# Side-chain substitutions in a minibinder against an SRPBCC family protein

The target is an SRPBCC family protein from Cystobacterineae.

Target sequence: MRRDKRLRFASVLTAVGTGGLAAYWLILRPWHLRWGATQEEFTRPMPGDELVQRPFYVSNRAITVRARPEAIWPWLVRLGVGSQGFYSYEWMERLAGLRISTVEHLLPEFQTLEPGDTIPTGRGLHLPVRAVEPYGSLVVGSRPEEPPGQSQVSWSLGLYPQNGFTRMVSRVRTSYFWRPGDPLVAFFLGPLHFLMERKMLLGIRQRAEALEAGLDKPMEATVSA

Starting binder: SARAAVIKLFENLLALIEKYDAEFDEVKIEAGDDKELYEELIDEVADDFYEDFSDEFEAFLAQ

Structure prediction before any mutation:
Amino acid sequence: MRRDKRLRFASVLTAVGTGGLAAYWLILRPWHLRWGATQEEFTRPMPGDELVQRPFYVSNRAITVRARPEAIWPWLVRLGVGSQGFYSYEWMERLAGLRISTVEHLLPEFQTLEPGDTIPTGRGLHLPVRAVEPYGSLVVGSRPEEPPGQSQVSWSLGLYPQNGFTRMVSRVRTSYFWRPGDPLVAFFLGPLHFLMERKMLLGIRQRAEALEAGLDKPMEATVSA
Amino acid sequence: SARAAVIKLFENLLALIEKYDAEFDEVKIEAGDDKELYEELIDEVADDFYEDFSDEFEAFLAQ
Repeated sequence: MRRDKRLRFASVLTAVGTGGLAAYWLILRPWHLRWGATQEEFTRPMPGDELVQRPFYVSNRAITVRARPEAIWPWLVRLGVGSQGFYSYEWMERLAGLRISTVEHLLPEFQTLEPGDTIPTGRGLHLPVRAVEPYGSLVVGSRPEEPPGQSQVSWSLGLYPQNGFTRMVSRVRTSYFWRPGDPLVAFFLGPLHFLMERKMLLGIRQRAEALEAGLDKPMEATVSA
Repeated sequence: SARAAVIKLFENLLALIEKYDAEFDEVKIEAGDDKELYEELIDEVADDFYEDFSDEFEAFLAQ
């Protein structure tokens, strides 16, 4: 029984083949790179755009959060607190036989981010905070003094309050450069990034909307997950 | 259209991923520190995920 279900699952994935790759590049990739973002949000200048001049990969993802920035911002500050469950699918990694290392560090009780702080991004990588506008935007990304031949990356999270809700826009820009030991990441960066970022955005939305309603104050559950 | 059908399939698969993410969280709560129970429950939930994922994909291909 269990082996039959796994073999059936593998057969479905194998049957995707060339047609599935074409559907990914022509349909799914354009869709997930702009998931939830409006045309205005896609073209809007954001803090941090200047950190990567010639991006090879650009994503703009956005959601509506029915909360004021004051209820959203605490969860953005906690991105680096590093629960793998906050923006990773541990069970999926186990089932695929993959191991993606993350650093589980709790941010200090200060609950603030300053330029120069770092945010863990999975696989032991930490990106420096480059700019902070409290309740408005957070920018992390590569420092300009990074060695030549390294990827430059910026990740900007912006909060744009509207009447009755806030639009949260997440923009990643990278000048990707192949590392010899990581070819699998180069082929799947977009889809994996989308899954993790979507989980993060929806998780922030859920927590912020609960906080706005006065239903969710305990940070311990978020931190330990 | 073909575009709309492909996007719909992936939205359905994303919904399955979210459903099972919640189910695996419940497994962690139920098992607590019992590693043997955790592994047994994980395998049961995983079998359901494989079946539902295959059902969605095969239904799409039958269109």

All structures and outcomes here are computed predictions, and none has been tested in the lab.

## Step 1: Phe10Tyr

Phe10Tyr, in the binder's first helix, has a negative predicted effect relative to the starting design. Phe10 rests against the target's Leu28, whereas the tyrosine variant cannot be placed reliably on the target. The only addition is a hydroxyl, so this greasy spot may have trouble accepting extra length or polarity. The starting design remains the current lead.

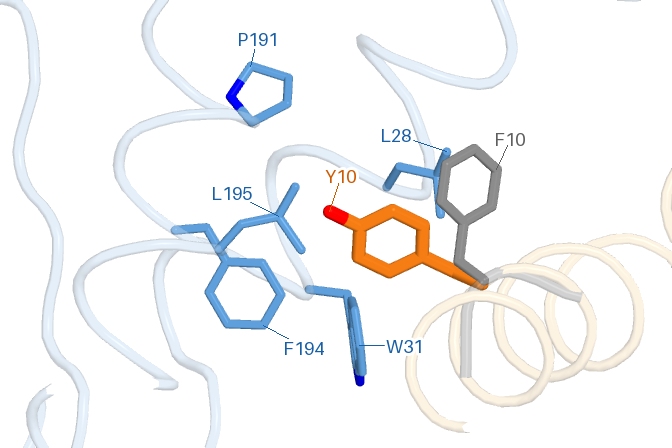
Phe10Tyr with the old side chain in gray, the new one in orange, and target residues Leu28, Trp31, Pro191, Phe194 and Leu195 in blue. Only one of the repeated predictions is pictured each time, with dashes for its possible hydrogen bonds; the discussion ignores those that don't recur across predictions.

## Step 2: Tyr50Glu

In the second helix, Tyr50Glu comes out negative in the prediction and is dropped. Tyr50 lies against the target's Lys5 and Phe9, and with glutamate the binder's placement becomes uncertain. An acid could in principle pair with the lysine, but it probably cannot replace the broad packing surface of a ring.

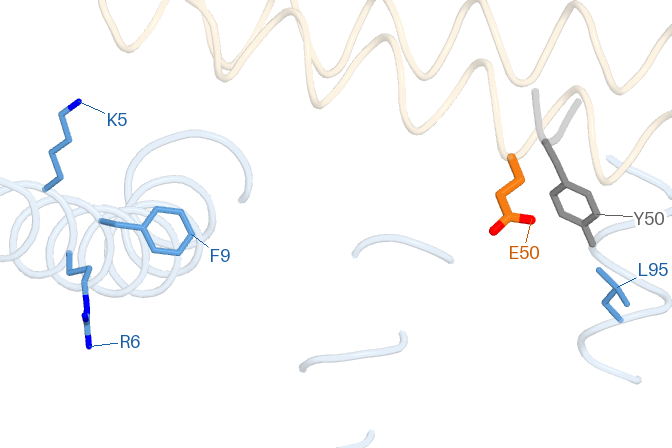
Tyr50Glu beside target residues Lys5, Arg6, Phe9 and Leu95.

## Step 3: Val6Thr

The predicted effect of Val6Thr is neutral. Both side chains reach from the first helix to the target's Ile27 and Leu28, although binder Ile17 loses its contact with target Met92 in the variant. Threonine has nearly the same branched shape as valine, which may be why it is tolerated. The current lead keeps valine.

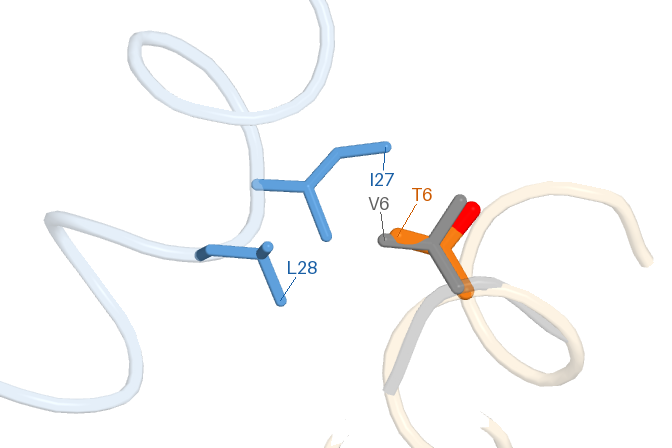
Val6Thr with the target's Ile27 and Leu28.

## Step 4: Leu14Gly

Leu14Gly has a strongly negative predicted effect and is set aside. Leu14, midway along the first helix, nestles against the target's Trp31, Phe194 and Arg198. With glycine, no dependable complex emerges. Glycine both removes the packing side chain and tends to loosen a helix, and either could contribute.

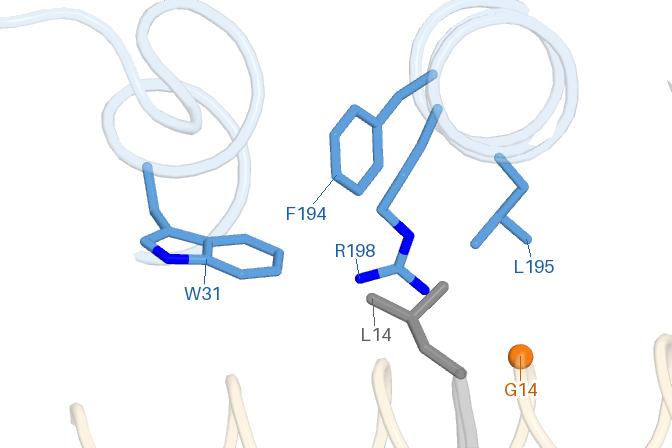
Leu14Gly among target residues Trp31, Phe194, Leu195 and Arg198.

## Step 5: Glu18Asp

For Glu18Asp the predicted effect is positive, and this variant becomes the current lead. Either acid at this first-helix position forms a hydrogen bond to target Tyr89 and a salt bridge with target Arg198. Elsewhere, binder Ile17 parts from target Met92, and binder Phe53 from target Leu13.

These contacts do not explain the gain. One possibility is that the shorter aspartate gives up less flexibility to make the same interactions.

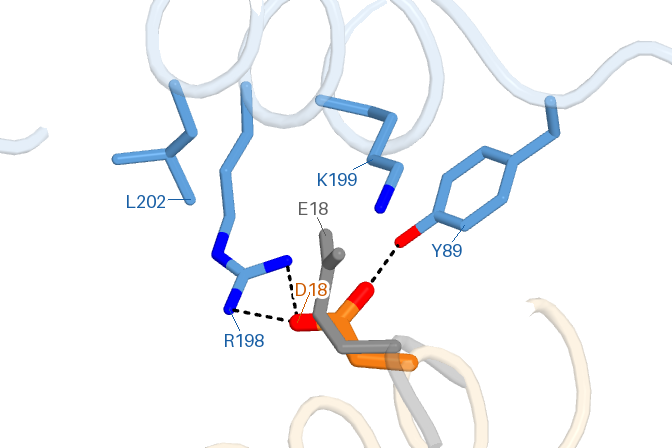
Glu18Asp near target residues Tyr89, Arg198, Lys199 and Leu202.

## Step 6: Arg3Ile

Made on the Asp18 design, Arg3Ile is strongly negative in the prediction, so arginine stays. Arg3, near the start of the first helix, only grazes the target's Leu26 and Ile27, yet the isoleucine variant has no trustworthy docked position. Such light contact does not account for so large a drop. Losing a surface charge or adding a β-branched residue might affect the helix itself.

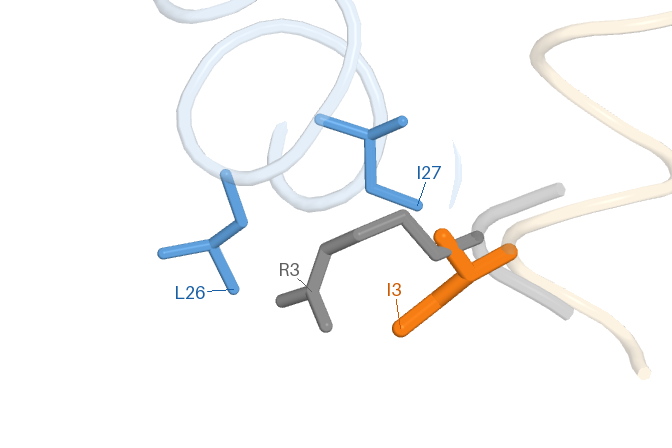
Arg3Ile next to the target's Leu26 and Ile27.

## Step 7: Leu14Lys

Leu14Lys carries a large negative predicted effect and is not kept. In the current lead, Leu14 sits against target Phe194 and Arg198, while lysine leaves the arrangement of the complex unresolved. A likely cost is bringing a positive charge into a partly hydrophobic site beside an arginine.

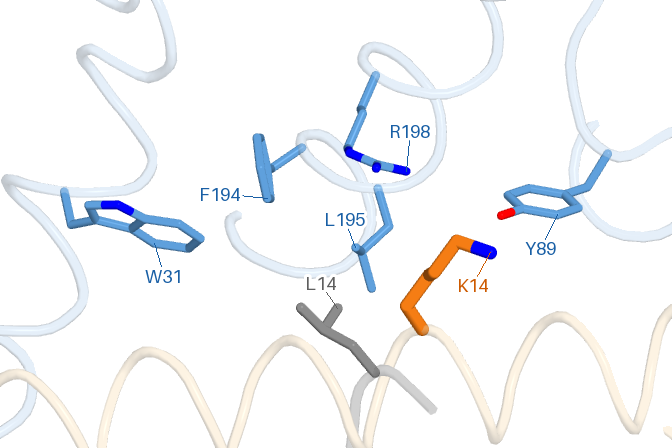
Leu14Lys with target residues Trp31, Tyr89, Phe194, Leu195 and Arg198.

## Step 8: Leu14Arg

With Leu14Arg, the predicted effect is again strongly negative. Leucine's contacts with target Phe194 and Arg198 give way to a complex that cannot be modelled with confidence. Taken together, glycine, lysine and arginine suggest that this position needs hydrophobic bulk, which a long chain with a charged tip supplies poorly. Leu14 is retained.

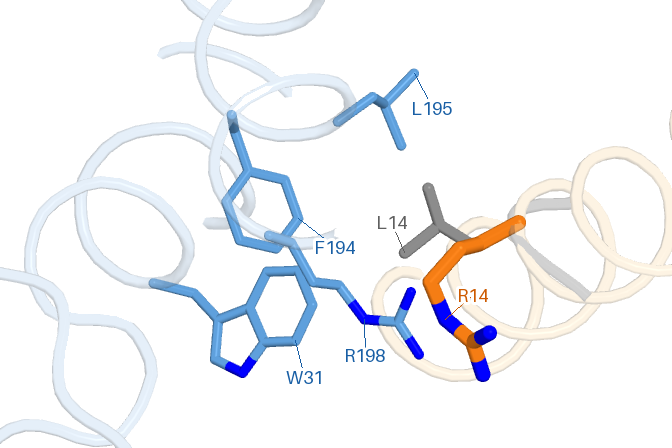
Leu14Arg and the target's Trp31, Phe194, Leu195 and Arg198.

## Step 9: Ile42Phe

Ile42Phe gives a positive predicted effect and joins Asp18 in the current lead. Ile42, in the second helix, has no consistent contact with the target, but phenylalanine reaches the target's Trp91, Arg94 and Leu95. The ring plausibly helps by covering nonpolar surface that isoleucine leaves open.

Other contacts shift too. Binder Ile17 now meets target Met92 and Leu195, and binder Asp43 meets target Arg2, while binder Asp18 loses its hydrogen bond to target Tyr89.

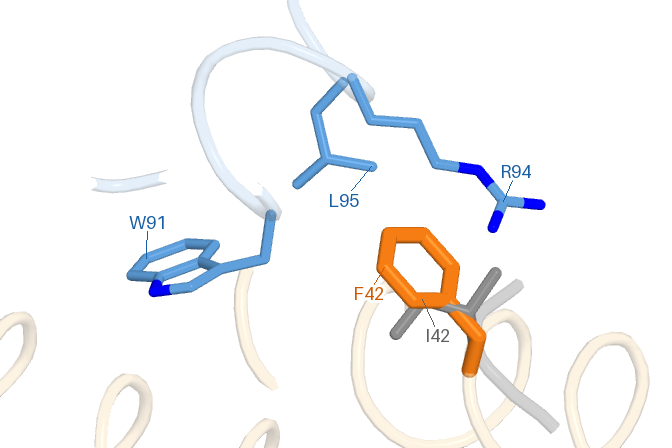
Ile42Phe alongside target residues Trp91, Arg94 and Leu95.

## Step 10: Phe53Leu

Phe53Leu is neutral in the prediction and is not carried forward. Either side chain leans from the second helix onto target Phe9. The variant adds contacts from binder Phe49 to target Leu95 and from binder Phe57 to target Phe9, plus a hydrogen bond from binder Ser54 to that phenylalanine's backbone. These bring no net gain, but a ring appears optional here.

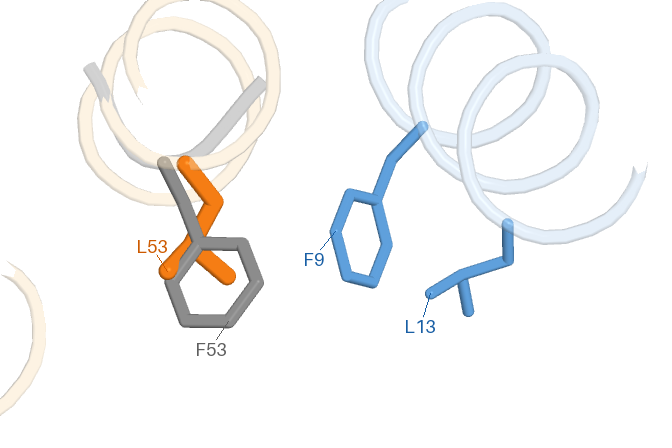
Phe53Leu with the target's Phe9 and Leu13.

## Step 11: Asp55Gln

Asp55Gln leaves the prediction essentially unchanged, and aspartate stays. Its salt bridge from the second helix to target Arg8 dwindles to a glancing contact with glutamine, and binder Tyr50 loses touch with target Lys5. The bridge may be dispensable because binder Glu58 can also pair with that arginine.

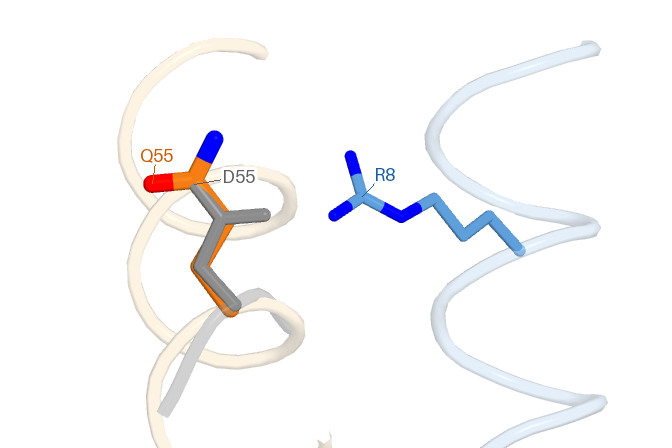
Asp55Gln beside target residue Arg8.

## Step 12: Phe10Ala

The predicted effect of Phe10Ala is positive, so the current lead now carries Ala10, Asp18 and Phe42. Before the substitution, Phe10 contacts the target's Leu28, Trp31 and Phe194. Alanine touches only Trp31, and binder Glu11 loses its own contact with that tryptophan.

Since tyrosine fares worse here and alanine better, crowding is a reasonable inference: a small side chain may let the first helix settle more comfortably. Alanine also favors helix formation.

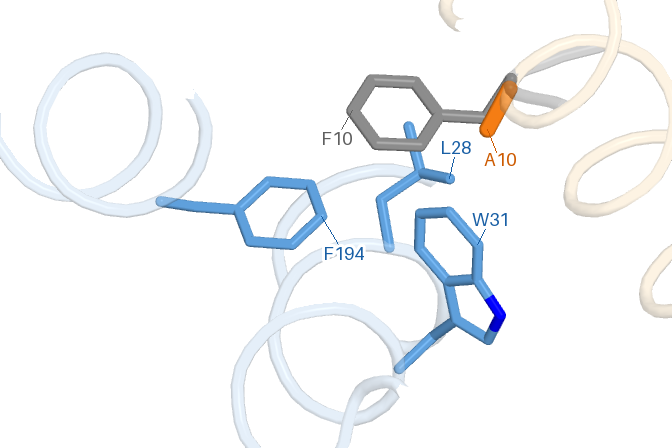
Phe10Ala among target residues Leu28, Trp31 and Phe194.

## Step 13: Asp18Ala

Asp18Ala has a negative predicted effect, and aspartate is kept. The salt bridge to target Arg198 disappears, and alanine makes no lasting contact in its place. Binder Leu14 also loses target Trp31, while binder Glu51 trades packing against target Lys5 for a backbone hydrogen bond with target Arg8. With aspartate outranking both glutamate and alanine, the site seems to prefer a negative charge on a short side chain.

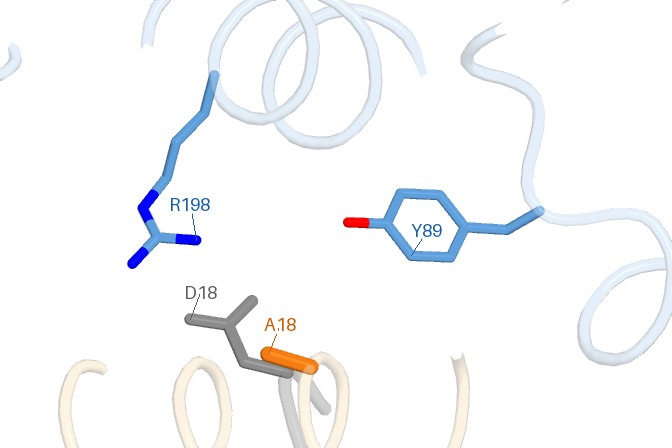
Asp18Ala with the target's Tyr89 and Arg198.

## Step 14: Glu44Asp

For Glu44Asp, the predicted effect is neutral. Both acids merely brush target Arg2 from the second helix, so shortening the side chain probably has little to disturb. The current lead is unchanged.

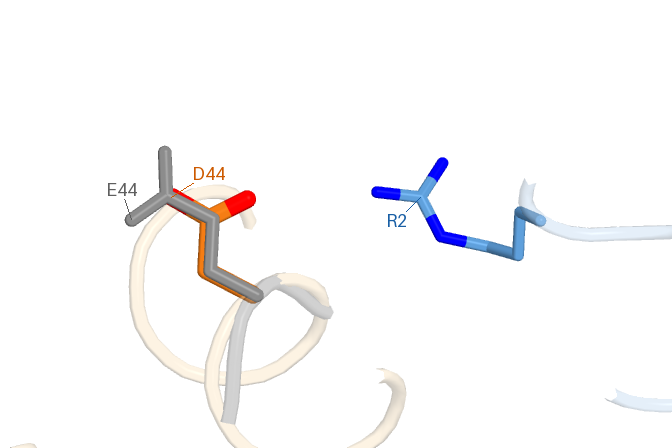
Glu44Asp near target residue Arg2.

## Step 15: Phe57Val

Phe57Val makes no appreciable difference to the prediction and is not adopted. Late in the second helix, phenylalanine spans the target's Val12 and Val16, whereas valine reaches only Val12. Binder Glu51 gains a backbone hydrogen bond with target Arg8, and binder Leu14 loses target Trp31. The ring's extra reach appears to matter little.

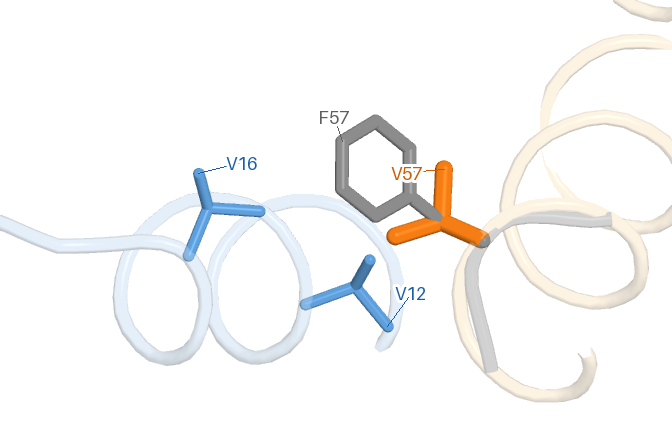
Phe57Val next to the target's Val12 and Val16.

## Step 16: Ser54Gln

Ser54Gln is neutral in its predicted effect, so serine remains. Both residues lie against target Arg8 from the second helix. There seems to be room for the longer polar side chain, but it picks up no new interaction.

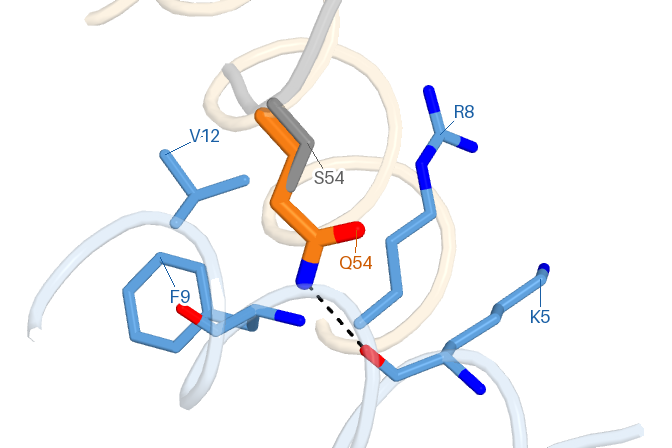
Ser54Gln with target residues Lys5, Arg8, Phe9 and Val12.

## Step 17: Asp21Glu

In the first helix, Asp21Glu has a negative predicted effect and is dropped. Both acids rest against target Tyr89, hydrogen-bond to target Trp91 and form a salt bridge with target Lys199. The only contact lost is a distant one, between binder Tyr50 and target Lys5, so the local contacts offer no explanation. The longer side chain may need a strained conformation to reach the same partners.

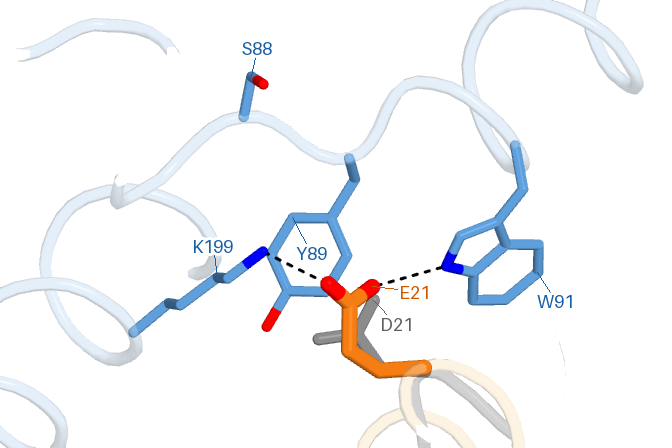
Asp21Glu among target residues Ser88, Tyr89, Trp91 and Lys199.

## The resulting design: Phe10Ala, Glu18Asp and Ile42Phe

The best design overall is the one from step 12. It is predicted to be far better than the start, and its interface is modelled with confidence.

Final binder: SARAAVIKLAENLLALIDKYDAEFDEVKIEAGDDKELYEELFDEVADDFYEDFSDEFEAFLAQ

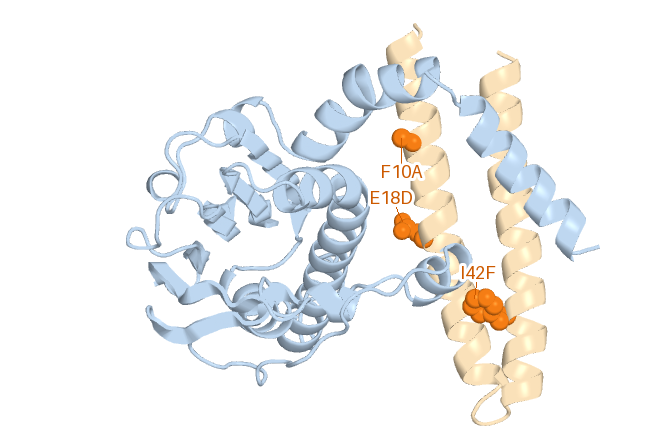
The whole final complex, with the target in pale blue, the binder in pale orange, and the substituted side chains Ala10, Asp18 and Phe42 as orange spheres.

## What this target wants from a binder

On the binder's first helix, the predictions favor a small residue at position 10 and leucine at 14, facing the target's hydrophobic patch around Trp31 and Phe194. They prefer aspartate to glutamate at 18 and 21, opposite target Arg198 and Lys199. On the second helix they favor aromatic rings: phenylalanine at 42 against target Trp91, Arg94 and Leu95, and tyrosine at 50 against target Lys5 and Phe9.

Binder positions 6, 44, 53, 54, 55 and 57 each tolerate the one alternative tried. The predictions argue against tyrosine at 10, alanine at 18 and glutamate at 21 or 50, and most strongly against isoleucine at 3 and glycine or a positive charge at 14.